A binder for this site on the glutaredoxin of Dethiobacter alkaliphilus has to negotiate a helix crowded with charge. Glutamates and an aspartate lie among arginines and a little aliphatic surface, with loops and strands alongside. Covering those carboxylates strips away their water, a cost that salt bridges or hydrogen bonds must repay.

Target sequence: MQDVELYTTHSCTYCLRVKEFLSERRVDFVEYNVEDDEEARERMVDLSSHTTVPTIVVGDEVVVGFDPKRLAKLLPGKRP

Starting antibody Fv: VH: EVQLVESGGGLVQPGGSLRLSCAASGYTSSRYSANWVRQAPGKGLEWMGWISTIGGKAIYADSVKGRFTFSLDTSKSTAYLQMNSLRAEDTAVYYCARKYVYEPTGYWGQGTLVTVSS VL: DIQMTQSPSSLSASVGDRVTITCKASQNIDKSLAWYQQKPGKAPKALIYSASNLQSGVPYRFSGSGSGTDFTLTISSLQPEDFATYYCQQRYSFPRTFGQGTKVEIK

Predicted structure:
Amino acid sequence: MQDVELYTTHSCTYCLRVKEFLSERRVDFVEYNVEDDEEARERMVDLSSHTTVPTIVVGDEVVVGFDPKRLAKLLPGKRP
Amino acid sequence: EVQLVESGGGLVQPGGSLRLSCAASGYTSSRYSANWVRQAPGKGLEWMGWISTIGGKAIYADSVKGRFTFSLDTSKSTAYLQMNSLRAEDTAVYYCARKYVYEPTGYWGQGTLVTVSS
Amino acid sequence: DIQMTQSPSSLSASVGDRVTITCKASQNIDKSLAWYQQKPGKAPKALIYSASNLQSGVPYRFSGSGSGTDFTLTISSLQPEDFATYYCQQRYSFPRTFGQGTKVEIK
Repeated sequence: MQDVELYTTHSCTYCLRVKEFLSERRVDFVEYNVEDDEEARERMVDLSSHTTVPTIVVGDEVVVGFDPKRLAKLLPGKRP
Repeated sequence: EVQLVESGGGLVQPGGSLRLSCAASGYTSSRYSANWVRQAPGKGLEWMGWISTIGGKAIYADSVKGRFTFSLDTSKSTAYLQMNSLRAEDTAVYYCARKYVYEPTGYWGQGTLVTVSS
Repeated sequence: DIQMTQSPSSLSASVGDRVTITCKASQNIDKSLAWYQQKPGKAPKALIYSASNLQSGVPYRFSGSGSGTDFTLTISSLQPEDFATYYCQQRYSFPRTFGQGTKVEIK
């Protein structure tokens, strides 16, 4: 089981696409809304060096933005 | 009880090189970043850059970009700072500050003095 | 880059005085500000994170406030061990810049 974290804001279209991608593959994740959680925002910046959402953490890997090809590669054996 | 120990400082001539180490003990987690901060004698703190175990990314301040290289050896819980083409203005105490991803603040070492002088 | 400007650069105060130090960011940093104390010959020590949260083990006479661009560190009753230089640092984005420091001297 891989640890998956998703960093979002309230009105984030690509964050919704990431949630759809993960839901289709039955991947559990923890969501942090960085508008409401200042420590999570700093953590996101520490993890990625960017301030951009969505940001997804899969184990030791960080994906900035919606990148379905990279997410699929990091989650092998997970299928829609 | 995390302790950070910087080492590798000393006297070096302009144009020379040094490698600093920052070793951690007491707590082992694979998810952290190392920040390098220096302080010239009688001056304030200068953030020099950052390197993370997550994603393998490093960010450098403009003042050191191209001359300094950060690296990590996660098996030894150690961060390295390779300094090249040293100048007199690089004379400072060099601190490492480690932040574990899920902790709100970081840990500081005691610093190591680098003196660049003819 | 986000510039951090502290005021004053130095001050002298008596034991028991209320001391305030301000830090102004050149752009909005929400509450992503830390305060550090540094005594001569020592490494910096974290006092405050996220503008107002007191670090564990730090005396309650220290407090922080502010959001956006204007921040304050307050020492409610200055003690002899509070002779130090204080730095703010924005942690909103890279580079995570420091203020120039405020030296507090005991009268």

Every structure here is modelled, and every change in binding is a computed estimate rather than a measurement. Numbering runs sequentially along each chain, not by an antibody scheme. Antibody residues are marked heavy or light, and unmarked residues belong to the target.

At the outset, the light chain meets the helix from Glu38 to Asp46. The heavy chain covers Arg43, Asp46 and Leu47 and reaches out to Glu5, Ser49 and the loop at Gly59 and Asp60. This Fv is our first working design.

Glycine in place of heavy Ser30, serine in place of light Phe94 and asparagine in place of light Arg96 are together predicted to be strongly deleterious. No reliable complex emerges. Heavy Ser30 has no consistent contact, but light Phe94 rests against Val45 and Ser49, and light Arg96 pairs with Asp46. Losing both a ring and a charge from CDR-L3 is the likeliest cause.

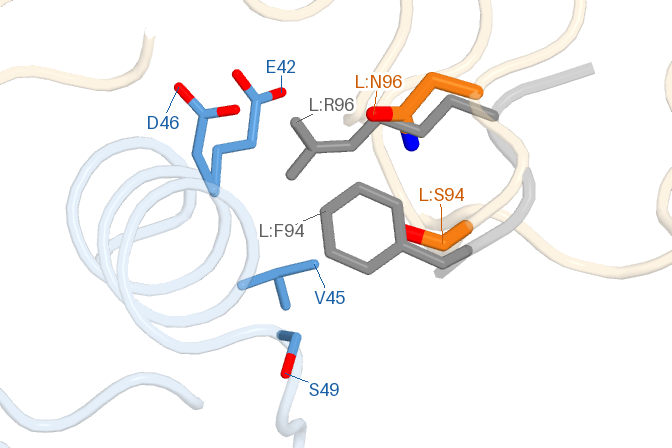
Serine at light 94 and asparagine at light 96 near the target's Val45, Asp46 and Ser49, with old side chains gray, new ones orange and target residues blue. Only one of the repeated predictions is pictured each time, with dashes for its possible hydrogen bonds; some don't hold up in repeat predictions, and the text doesn't count them.

The next design has histidine in place of both heavy Arg31 and heavy Ser52, and asparagine in place of heavy Pro104, which is computed to be unfavorable. Heavy His52 gains packing against Asp46 and Leu47, but heavy His31 gives up the arginine's hydrogen bond to the Gly59 backbone. The salt bridge from heavy Lys99 to Asp46 also goes, while heavy 104 remains marginal. The added packing apparently does not cover the polar losses.

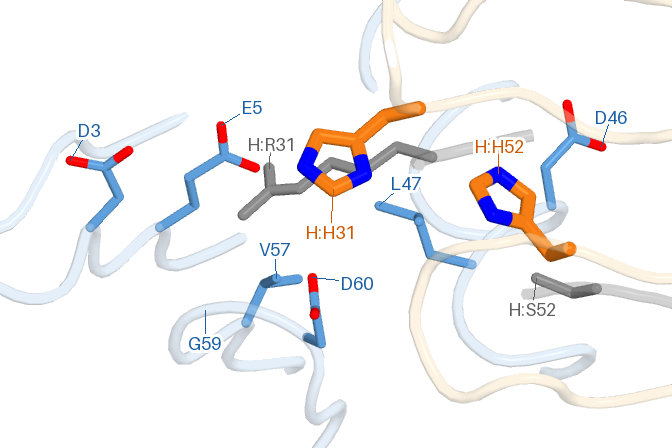
Histidines at heavy 31 and 52, with the target's Asp46, Leu47, Gly59 and Asp60.

Valine in place of heavy Ile54, with phenylalanine in place of heavy Val101, is expected to help. The valine keeps Leu47 and Asp60 but lets go of Val62, and the ring in CDR-H3 spreads from Arg43 and Leu47 onto Asp46. That aspartate exchanges its salt bridge with heavy Lys99 for hydrogen bonds from heavy Ser33 and Trp50. Either mutation could be responsible, and both enter the working design.

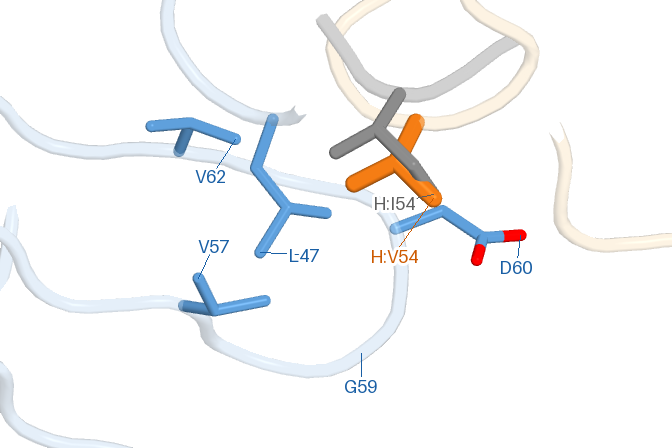
Valine at heavy 54 beside the target's Leu47, Asp60 and Val62.

With tyrosine in place of heavy Arg31, phenylalanine in place of light Asp30 and isoleucine in place of light Ser50, the change is computed to be highly unfavorable. The antibody docks differently: heavy Tyr31 bonds to Glu42, light Phe30 lies against Asp3 and Glu5, and light Ile50 meets Leu47. Heavy Arg31 had held Gly59 and Asp60, and the light residues had bordered the charged helix, where larger hydrophobic groups plausibly fit poorly.

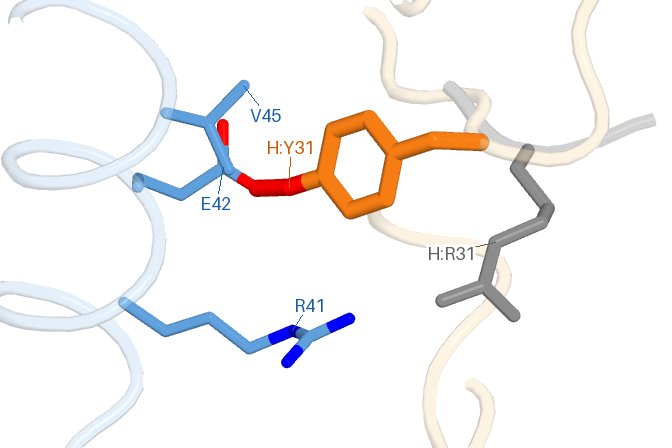
Tyrosine at heavy 31 near the target's Arg41, Glu42 and Val45, with the old binder laid onto the new pose.

Asparagine in place of heavy Phe101, serine in place of heavy Thr105 and tyrosine in place of light Phe94 are expected to hurt badly. The complex cannot be modelled with confidence. A polar amide replaces the ring over Arg43 and Leu47, and a hydroxyl is added to the ring beside Ser49. Heavy Thr105 has no regular contact, though it could shape its loop, and the effects cannot be separated.

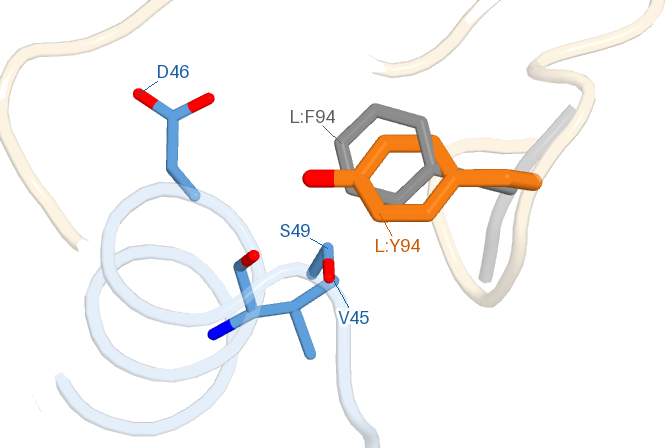
Tyrosine at light 94, overlaid on the earlier pose, with the target's Val45, Asp46 and Ser49.

Combining asparagine in place of heavy Trp50 with tryptophan in place of heavy Phe101 is predicted to be neutral. Heavy Asn50 only grazes Asp46, losing the indole's hydrogen bond and packing, while heavy Trp101 still covers Arg43 and Leu47. New links from heavy Arg31 to Glu5 and from light Arg96 to the Glu42 backbone may compensate. The working design is unchanged.

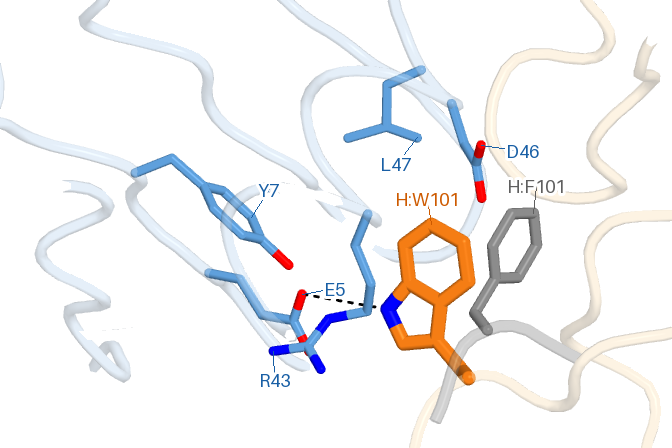
Tryptophan at heavy 101 with the target's Arg43, Asp46 and Leu47.

Phenylalanine in place of heavy Lys99, alongside lysine in place of light Arg96, is computed to be very unfavorable. No dependable pose is found. Both original side chains lie near Asp46, the heavy lysine loosely and the light arginine in a salt bridge. Since light 96 stays positive, I suspect the phenyl ring, which offers a nearby carboxylate no good partner.

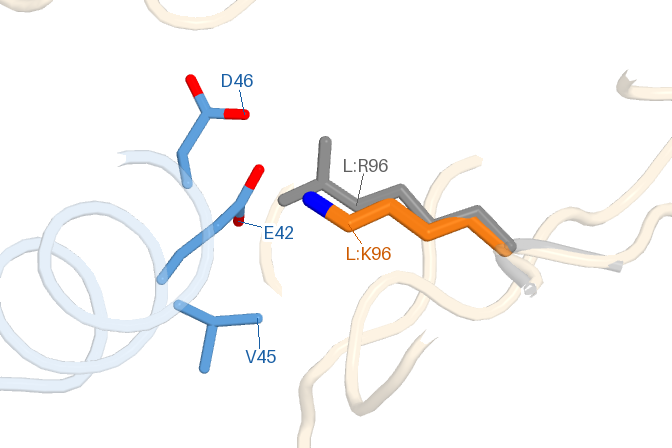
Lysine at light 96, overlaid on the earlier pose, with the target's Glu42, Val45 and Asp46.

A design with tryptophan in place of heavy Val54, asparagine in place of heavy Lys57 and tyrosine in place of light Arg91 is predicted to be severely deleterious. Its docking is too uncertain to read. It removes the salt bridge from light Arg91 to Glu42 and the lysine that bonds to Ser49 and His50, and puts an indole where valine fits against Leu47 and Asp60. Lost charge and crowding are both plausible.

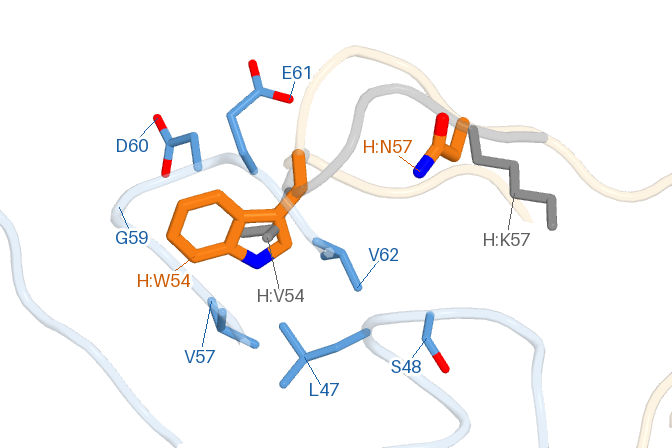
Tryptophan at heavy 54 and asparagine at heavy 57, overlaid on the earlier pose, near the target's Leu47, Ser48 and Asp60.

Isoleucine in place of heavy Val54, threonine in place of heavy Phe101 and lysine in place of light Arg96 are expected neither to help nor to hurt. The isoleucine packs much as valine does, and threonine still reaches Arg43 and Leu47. Asp46 loses its bonds from heavy Ser33 and Trp50 but pairs with heavy Lys99 and light Lys96. Lysine can evidently serve at light 96, which strengthens the case against phenylalanine at heavy 99.

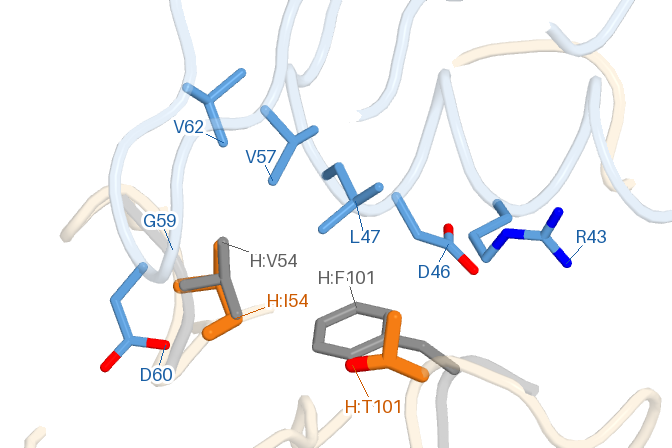
Isoleucine at heavy 54 and threonine at heavy 101, with the target's Arg43, Leu47 and Asp60.

On its own, glycine in place of light Asp30 is predicted to be beneficial. The aspartate only brushes Glu38 and Arg41, and glycine makes no lasting contact. Nearby, light Ser32 gains a hydrogen bond to Arg41 while losing a backbone bond to Glu38, and light Ser50 settles against Glu38. Removing a negative charge near the acidic helix, or freeing CDR-L1 to adjust, could explain the gain. The glycine joins the working design.

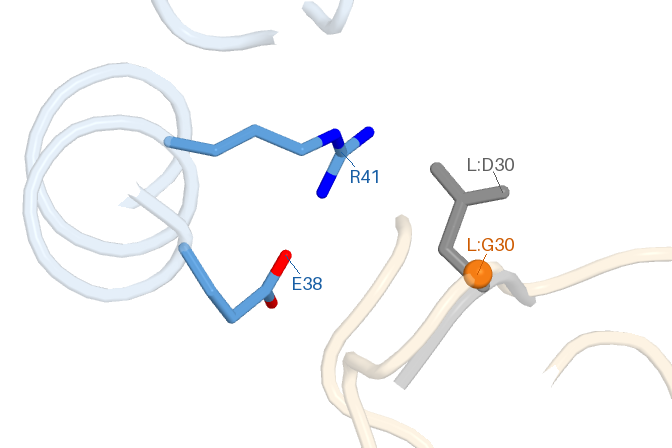
Glycine at light 30 near the target's Glu38 and Arg41.

Leucine in place of heavy Phe101 is computed to make little difference. It keeps the packing on Arg43 and Leu47, though the contact with Asp46 and the hydrogen bond from heavy Ser33 lapse. An aromatic ring seems unnecessary here, but the working design retains it.

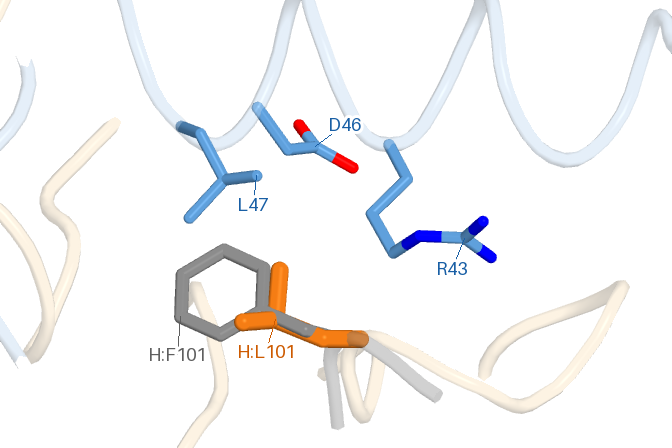
Leucine at heavy 101 with the target's Arg43, Asp46 and Leu47.

Methionine in place of heavy Ala34, asparagine in place of heavy Ser52 and threonine in place of heavy Phe101 are computed to be favorable. Where the serine scarcely reached Asp46, heavy Asn52 bonds to its backbone, as heavy Trp50 now does too. Light Ser50 gains a hydrogen bond to Glu42. The threonine keeps Arg43 and Leu47, and the methionine makes no steady contact. The asparagine is an attractive explanation, but is never tested alone. All three mutations pass into the working design.

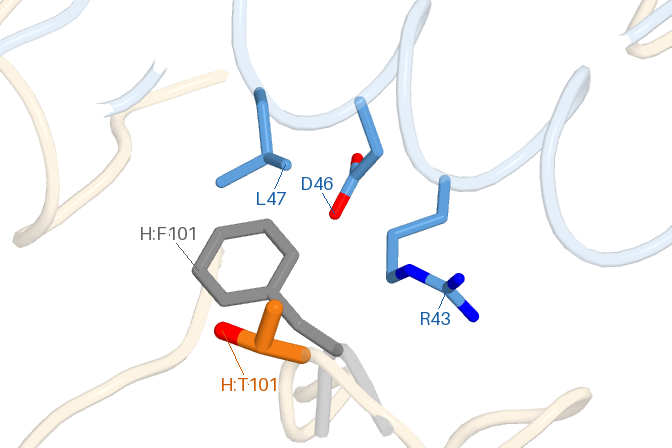
Threonine at heavy 101 with the target's Arg43, Asp46 and Leu47.

Arginine in place of heavy Ser33, with histidine in place of heavy Trp50, is expected to hurt considerably. The arginine turns a hydrogen bond to Asp46 into a salt bridge, but the histidine loses the indole's bonds to Asp46 and its packing on Leu47 and Ser49. Heavy Lys57 also releases Ser49 and His50. Because an earlier design tolerates asparagine at heavy 50, crowding by the arginine may contribute.

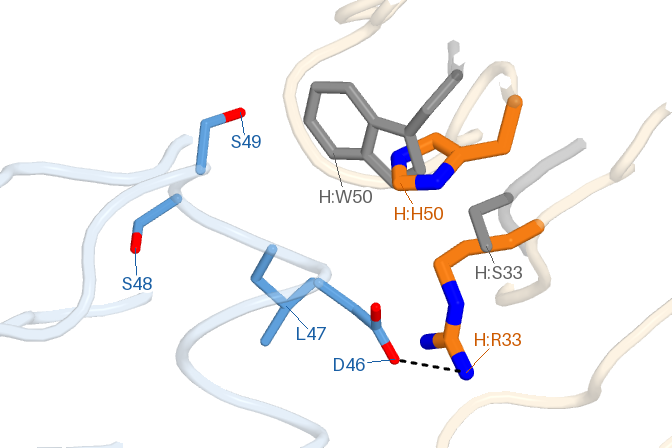
Arginine at heavy 33 and histidine at heavy 50, with the target's Asp46, Leu47 and Ser49.

Arginine in place of heavy Lys99 is predicted to be neutral. It turns a glancing contact with Asp46 into packing and a salt bridge. That aspartate already has light Arg96 and several hydrogen bond donors around it, so another partner may add little. The lysine stays.

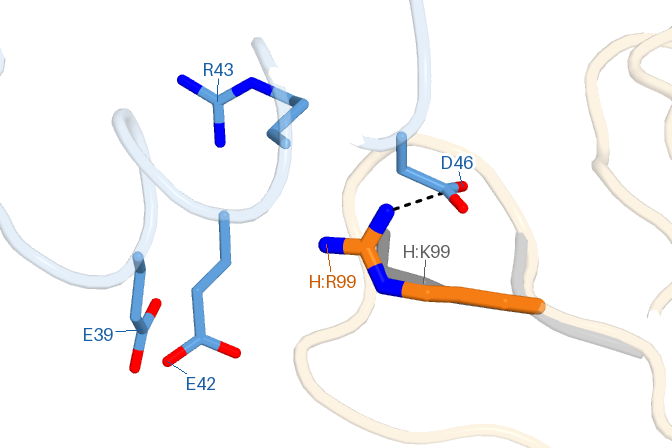
Arginine at heavy 99 among the target's Glu42, Arg43 and Asp46.

Serine in place of heavy Thr105 and tyrosine in place of light Phe94, now without a mutation at heavy 101, are predicted to be strongly deleterious. The tyrosine keeps Val45 and Ser49 and adds a hydrogen bond to Asp46, but heavy Ser33 and Trp50 lose theirs to that residue. The hydroxyl may disrupt the existing network, although an indirect effect of heavy Ser105, which stays clear of the target, remains possible.

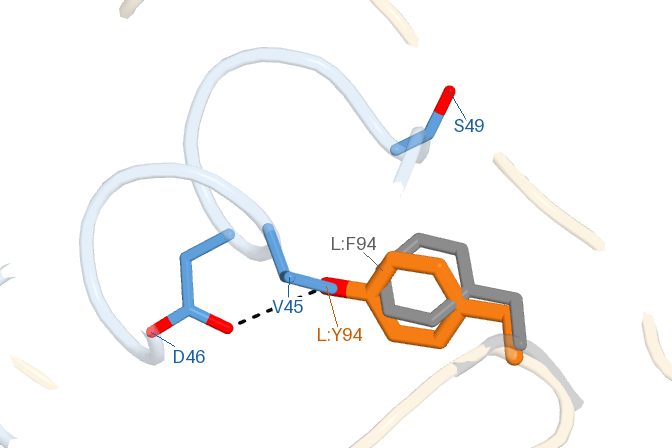
Tyrosine at light 94 with the target's Val45, Asp46 and Ser49.

Aspartate in place of light Ser32, plus glycine in place of light Ser50, is computed to be very unfavorable. Light Ser32 had bonded to both Glu38 and Arg41. The aspartate forms a salt bridge with Arg41 but sits close to Glu42, just as the glycine removes a hydrogen bond to that glutamate. Repulsion and the missing hydroxyl probably outweigh the new pairing.

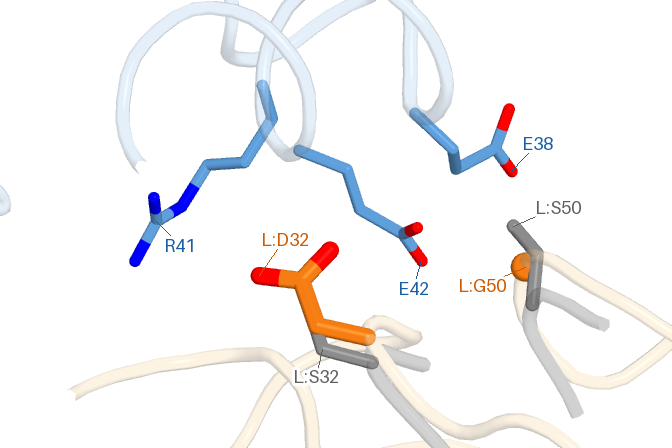
Aspartate at light 32 and glycine at light 50, with the target's Glu38, Arg41 and Glu42.

Leucine in place of heavy Arg31, arginine in place of heavy Lys57 and glycine in place of light Ser50 are expected to hurt substantially. Leucine can supply neither the bond to the Gly59 backbone nor the salt bridge to Asp60, and glycine again leaves Glu42 without its serine partner. Heavy Arg57 keeps Ser49 and trades His50 for the Ser48 backbone, so it looks the mildest of the three.

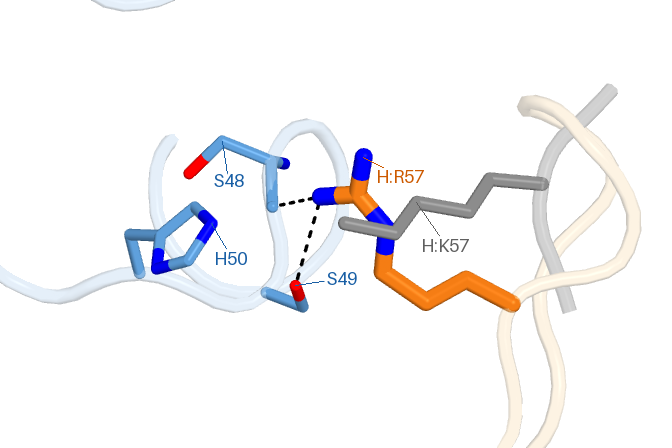
Arginine at heavy 57 beside the target's Ser48, Ser49 and His50.

The best design overall therefore carries heavy Met34, Asn52, Val54 and Thr101 with light Gly30. Its interface is modelled with confidence, and it is predicted to bind far better than the starting Fv.

Its sequence: VH: EVQLVESGGGLVQPGGSLRLSCAASGYTSSRYSMNWVRQAPGKGLEWMGWINTVGGKAIYADSVKGRFTFSLDTSKSTAYLQMNSLRAEDTAVYYCARKYTYEPTGYWGQGTLVTVSS VL: DIQMTQSPSSLSASVGDRVTITCKASQNIGKSLAWYQQKPGKAPKALIYSASNLQSGVPYRFSGSGSGTDFTLTISSLQPEDFATYYCQQRYSFPRTFGQGTKVEIK

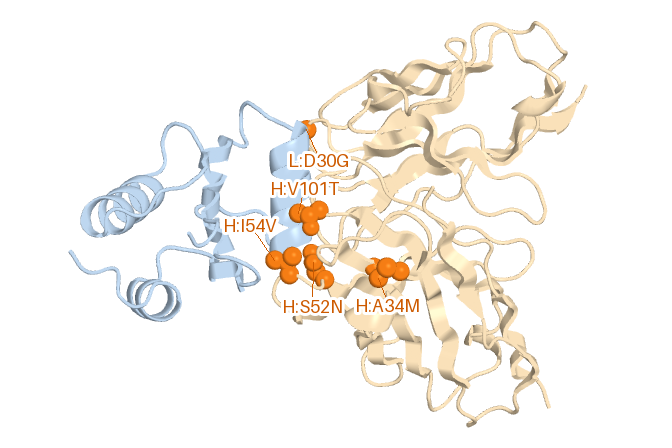
The whole final complex, with the target pale blue, the binder pale orange and side chains that differ from the start as orange spheres.

The predictions favor an interface centered on Asp46, with a positive side chain at light 96 and neutral hydrogen bond donors such as heavy Ser33, Trp50 and Asn52. Around it, they favor arginine at light 91 for Glu42, arginine at heavy 31 for Gly59 and Asp60, and small hydroxyl groups at light 32 and 50 along the charged helix. Packing comes from phenylalanine at light 94 over Val45 and Ser49, a modest aliphatic residue at heavy 54, and heavy 101, which accepts anything from threonine to tryptophan in the combinations tried. Heavy Tyr102 and light Tyr92 hold the edges at Glu5 and Arg41, but go untested.

Most of these preferences are inferred from grouped mutations; only the benefit of glycine over aspartate at light 30 is an isolated gain. The predictions argue against acidic residues facing Glu38 and Glu42, against swapping the positive side chains for hydrophobic ones, and against extra partners for Asp46 that displace those it already has.